A glutamate on a helix, flanked by a hydrophobic patch and loops with exposed backbone, marked the site where a nanobody met our target, a DUF4157 domain-containing protein from Gammaproteobacteria.

The target had this sequence: MKDLNSYLHLVVLWAKKHHDLIQEQGAELNEEGMEMARSVGVAEPERIRIMLVDEIPFQEDPVVYSLAKSVGMLSGQVSGITFGHSIYIVKACQSARLYSHEFRHVHQYEVLGSIGAFMDVYLEQVMTFGYHQAPLEKDARQFEAGP

The nanobody started as: QVQLVESGGGLVQAGGSLRLSCAASGRLSRSTVMGWYRQAPGKQRELVAAIRADGRTLYGDFVKGRFTISRGNAKNTVYLQMNSLSVEDTAVYYCAAYPLLVKGVGVTDAAYYGYWGQGTQVTVSS

Every structure and every effect on binding here was computed from a model of the interface, and none was measured. Residues are numbered sequentially along each chain.

That glutamate was Glu32, and Arg30 and Ser31 of the nanobody's CDR1 hydrogen-bonded to it. CDR3 covered the rest of the site. Its Leu101 lay against the target's helices, its backbone paired with the target loop at Glu28 and Asn30, and its far end followed a second target loop, from Lys91 to Ser95.

The first mutant, G114S in CDR3, was predicted to bind more tightly than the start. The glycine had only grazed the target's Ala92 and Gln94, whereas serine rested against Cys93 and Gln94 and hydrogen-bonded to the Gln94 backbone. That bond probably outweighed some packing lost by the nanobody's Pro99 and Tyr115. G114S was carried forward.

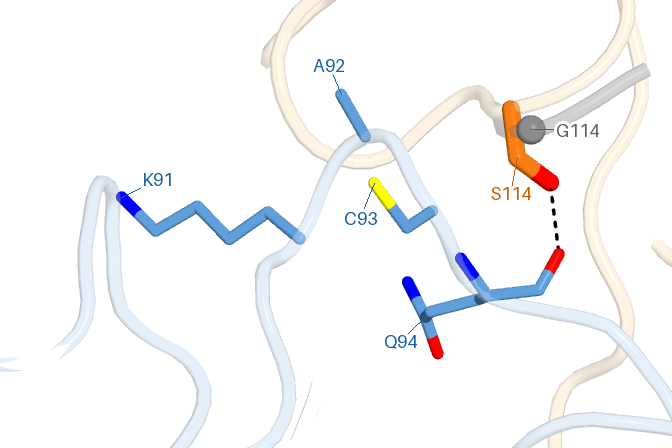
G114S, with the old residue in gray, the new in orange, and target residues Lys91 to Gln94 in blue. Dashes in these pictures mark polar contacts in a single prediction; a bond that most other predictions lack is treated as absent in the text.

Nearby, A111K left predicted binding about the same. Alanine had brushed the target's Lys91 and Ala92, and lysine made a backbone-to-backbone hydrogen bond with Ala92. Such a bond needs no particular side chain, so the added length and charge apparently offered little. Alanine stayed.

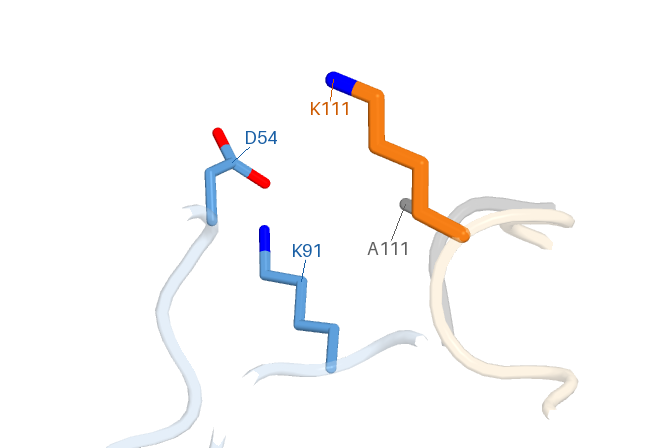
A111K beside the target's Asp54 and Lys91.

Together, P99H and V102Q in CDR3 were expected to reduce affinity greatly. Proline had lain against the target's Gln94 and Ser95; histidine moved along to Ser95 and Ala96, bonding to the latter's backbone. Valine had touched the target's Ile50, while glutamine met Ala27 and hydrogen-bonded to Tyr99. New polar bonds seemed a poor exchange for the original nonpolar packing, though the cost could not be divided between the mutations.

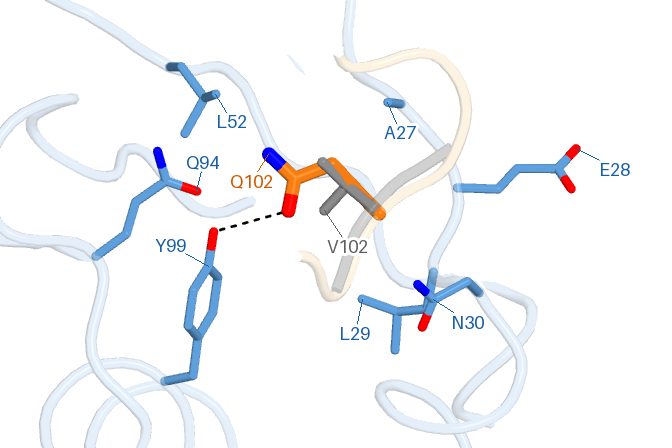
V102Q among target residues including Ala27, Leu52 and Tyr99.

The mutation A111G was predicted to be harmless, but no help. Like alanine, glycine hardly reached the target's Lys91 and Ala92. With both a long side chain and none tolerated, this position appeared to contribute little beyond its backbone, and the best design so far was unchanged.

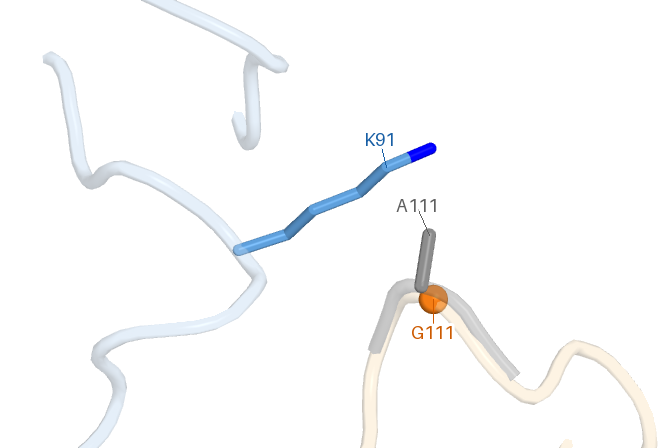
A111G next to the target's Lys91.

With L101H and Y113M in CDR3, predicted binding was far weaker. Leu101 had nestled against the target's Glu32, Gly33, Met36 and Tyr99 while pairing its backbone with Asn30; Tyr113 had merely skimmed Ala92. The mutant could not be placed reliably on the target, so its contacts were unknown. A polar ring in leucine's largely hydrophobic seat was the likelier cause, but it was not tested alone.

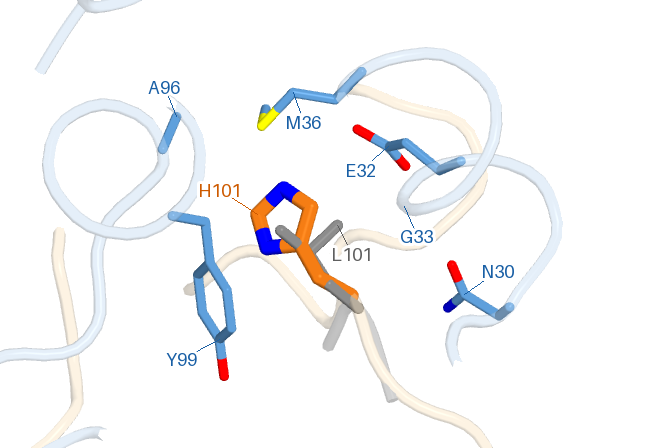
L101H with the target's Asn30, Glu32, Gly33, Met36 and Tyr99.

A mutant combining R30E in CDR1 with S114L in CDR3 was predicted to bind much more weakly. Arg30 had formed a salt bridge with the target's Glu35 and a backbone hydrogen bond to Glu32, and Ser114 had bonded to the Gln94 backbone. Again, no trustworthy arrangement emerged. Glutamate would bring negative charge to an acidic helix, and leucine would replace a hydroxyl with bulk, so either could have hurt.

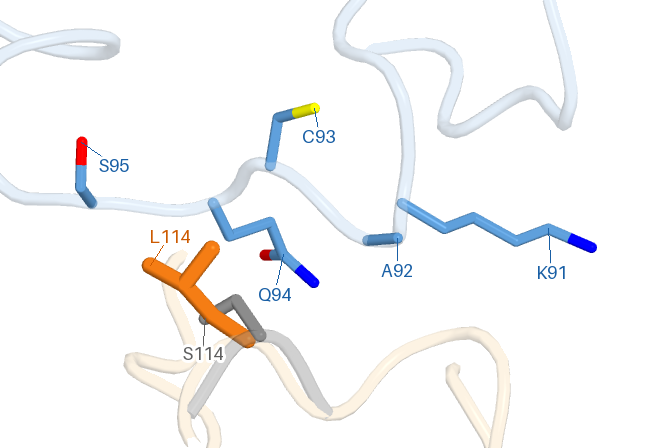
S114L, laid onto the earlier design's pose, along target residues Lys91 to Ser95.

On its own, P99R was predicted to be very harmful. Arginine gave up proline's packing against the target's Gln94 and Ser95 and formed a salt bridge with Glu32. Meanwhile, the nanobody's Arg30 and Tyr112 lost their backbone hydrogen bonds to Glu32 and Gln94, respectively. An attractive charge pair apparently could not repay that disruption. As with histidine, the larger residue may have unsettled a loop that proline held in shape.

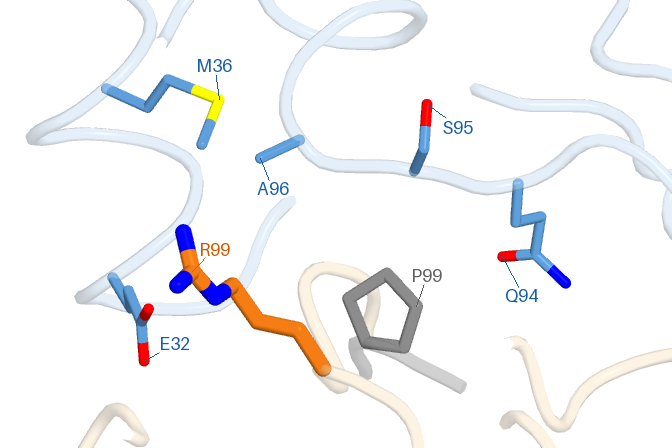
P99R amid the target's Glu32, Met36, Gln94, Ser95 and Ala96.

The CDR3 mutant Y112W was predicted to bind worse than the best design so far. Tyrosine had spanned the target's Leu52, on a strand, and Lys91, in a loop. Tryptophan kept Leu52 and the backbone bond to Gln94 but lost Lys91, and the nanobody's Val105 came away from Leu52. The larger ring probably fitted this shared space less well.

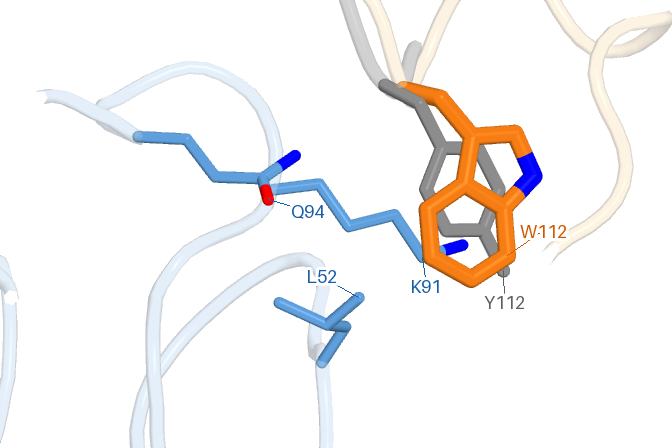
Y112W with the target's Leu52, Lys91 and Gln94.

Pairing L101E with K103V was expected to reduce affinity sharply. Lys103 had stretched along the target's Glu28, Leu29 and Asn30, holding Glu28 through both a backbone hydrogen bond and a salt bridge. Valine could not supply that charge, and glutamate would put an acid where Leu101 had touched Met36 and Glu32. Both explanations remained inferences, because the modelled complex was too uncertain to show new contacts.

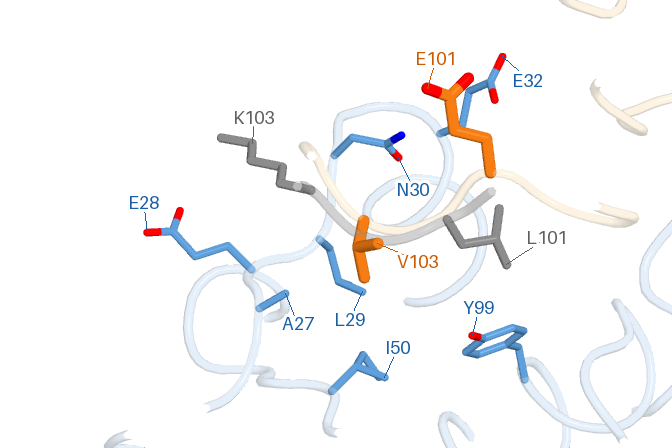
K103V and L101E near target residues including Glu28, Asn30, Glu32 and Tyr99.

For Y112E, predicted binding was much weaker. Glutamate abandoned tyrosine's contacts with the target's Leu52 and Lys91 and scarcely reached Gln94 and Ser95. The nanobody shifted, and although its Val102 gained contact with the target's Tyr99, its Arg30 and Ser31 lost their hydrogen bonds to Glu32. Taken with the tryptophan mutant, this suggested that a ring of tyrosine's size helped seat the whole interface.

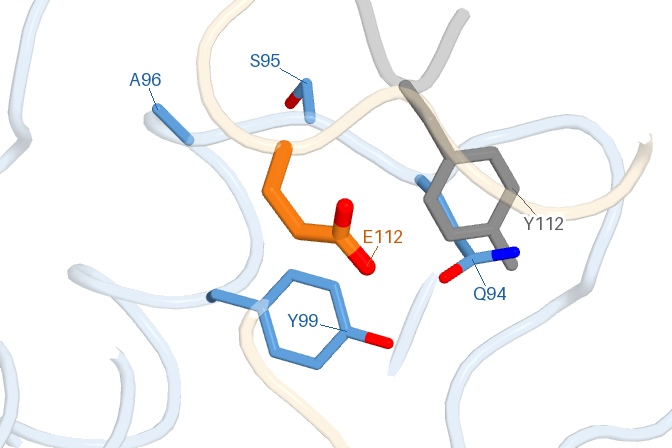
Y112E, with the old binder laid onto the new pose, near the target's Gln94, Ser95, Ala96 and Tyr99.

The CDR3 mutations Y98G and K103T were jointly predicted to be very harmful. Tyr98 had only brushed the target's Gln94, and glycine made no lasting contact. Threonine kept the backbone pairing with Glu28 and added a hydrogen bond to that backbone, but lacked lysine's salt bridge and its packing on Glu28 and Leu29. Arg30 and Ser31 again lost their hydrogen bonds to the target's Glu32. The missing charge, a loop loosened by glycine, or both could have been responsible.

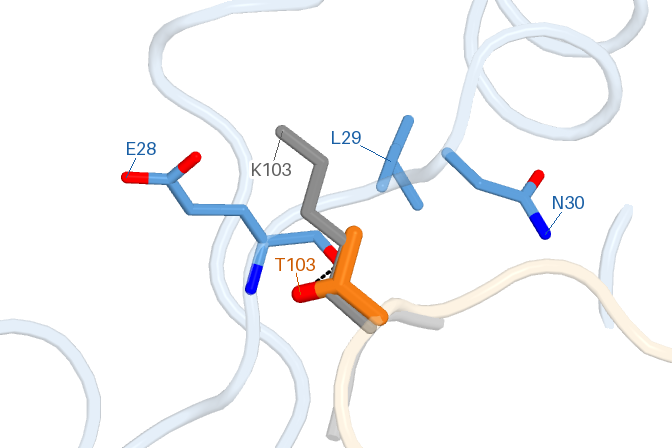
K103T against the target's Glu28, Leu29 and Asn30.

The mutant S114M was predicted to bind more weakly. Methionine lay against the target's Gln94 and Ser95 without serine's hydrogen bond. The nanobody's Tyr98 and Ala111 gained contacts, but Pro99 lost its packing and Tyr112 its backbone bond to Gln94. Across glycine, leucine and methionine, the simplest reading was that this position suited a small side chain able to bond to the target's backbone.

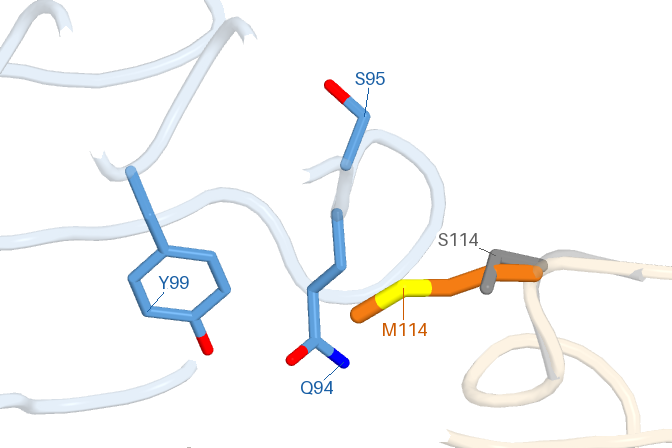
S114M, with the old binder laid onto the new pose, beside the target's Gln94, Ser95 and Tyr99.

Combining R30E with L101Q was expected to reduce affinity. Glutamate lost arginine's hold on the target's Glu32 and Glu35, and neighbouring Ser31 also stopped bonding to Glu32. Glutamine preserved the backbone pairing with Asn30 and the contact with Tyr99, and bonded to the Gly33 backbone, but gave up leucine's packing against Glu32, Gly33 and Met36. Charge repulsion and poorer hydrophobic contact were both plausible causes.

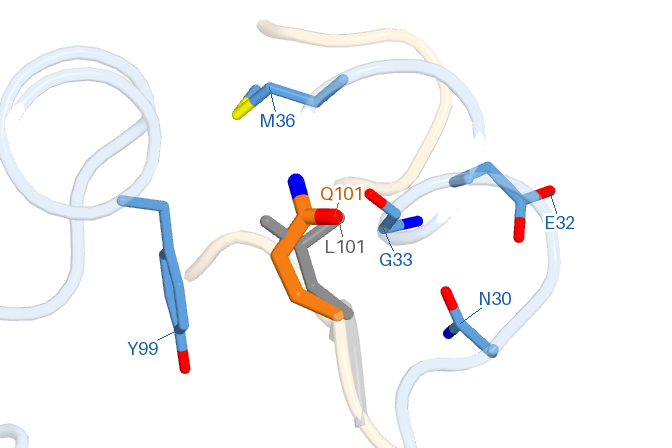
L101Q among the target's Asn30, Glu32, Gly33, Met36 and Tyr99.

With S29P in CDR1, predicted binding was stronger. Serine had hydrogen-bonded to the target's Glu32, whereas proline leaned on Ala96. That small nonpolar contact, perhaps with a stiffer CDR1, seemed worth more than a bond to a glutamate that already had other partners. S29P joined G114S in the best design so far.

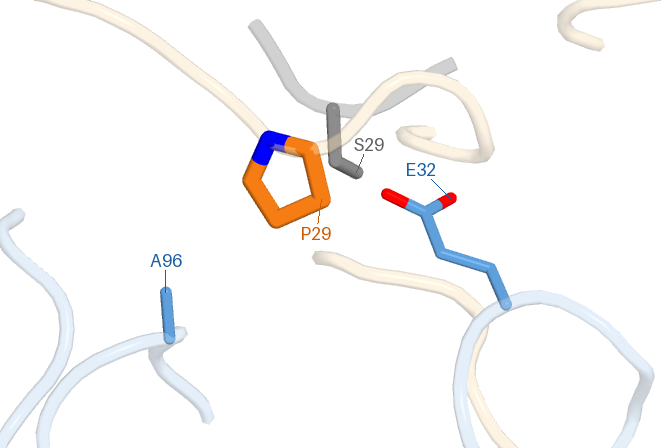
S29P with the target's Glu32 and Ala96.

Also in CDR1, R27S was expected to leave affinity about unchanged. Arginine had just grazed the target's Pro147, and serine made no consistent contact. This arginine sat at the fringe without a salt bridge, which probably made it dispensable. The mutation was not kept.

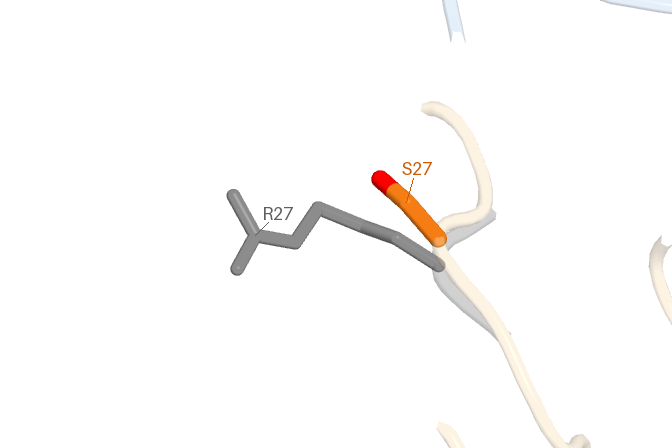
R27S, with no target residue close enough to be drawn.

The CDR3 mutant carrying Y98L and G106D was predicted to bind better than the best design so far. Leucine, like tyrosine, made only glancing contact with the target's Gln94, and neither glycine nor aspartate at position 106 steadily touched the target. The contacts did not explain the gain, nor could either mutation be credited alone. Both were kept.

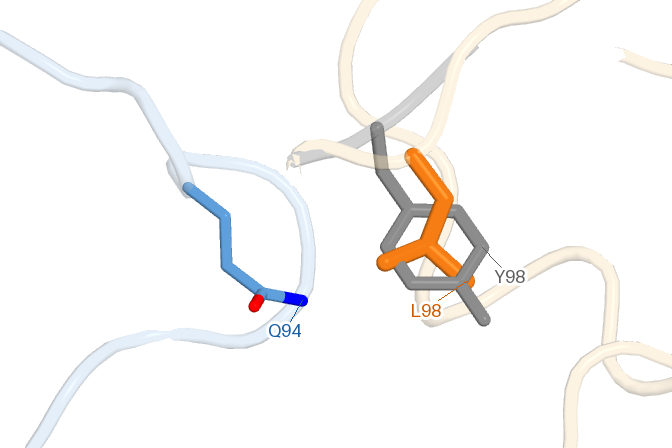
Y98L near the target's Gln94.

The best design overall thus carried S29P, Y98L, G106D and G114S. Its interface was modelled with confidence, and it was predicted to bind far more tightly than the start.

Its sequence was: QVQLVESGGGLVQAGGSLRLSCAASGRLPRSTVMGWYRQAPGKQRELVAAIRADGRTLYGDFVKGRFTISRGNAKNTVYLQMNSLSVEDTAVYYCAALPLLVKGVDVTDAAYYSYWGQGTQVTVSS

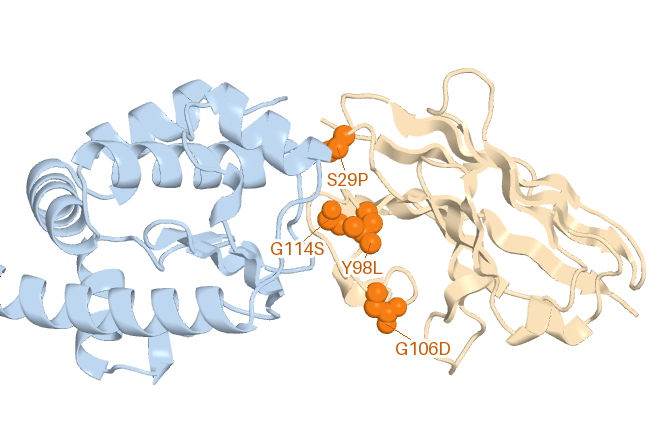
The final complex, with the target in pale blue, the nanobody in pale orange, and side chains that differ from the start as orange spheres.

So what did this target want from a binder? In CDR3, the predictions favored Leu101 against the target's Met36 and Tyr99, Val102 on Ile50, and a positive Lys103 along Glu28, although these positions were changed only in paired mutations. Single mutations supported a compact Pro99, an aromatic Tyr112 between the target's Leu52 and Lys91, and a small Ser114 bonding to the Gln94 backbone. In CDR1, the predictions favored Pro29 against the target's Ala96, with Arg30 and Ser31 engaging the acidic helix. Nanobody positions 27 and 111 tolerated the changes tried. What the predictions argued against was polar replacement of the hydrophobic contacts, extra bulk at 99, 112 or 114, and negative charge facing the target's Glu32 and Glu35.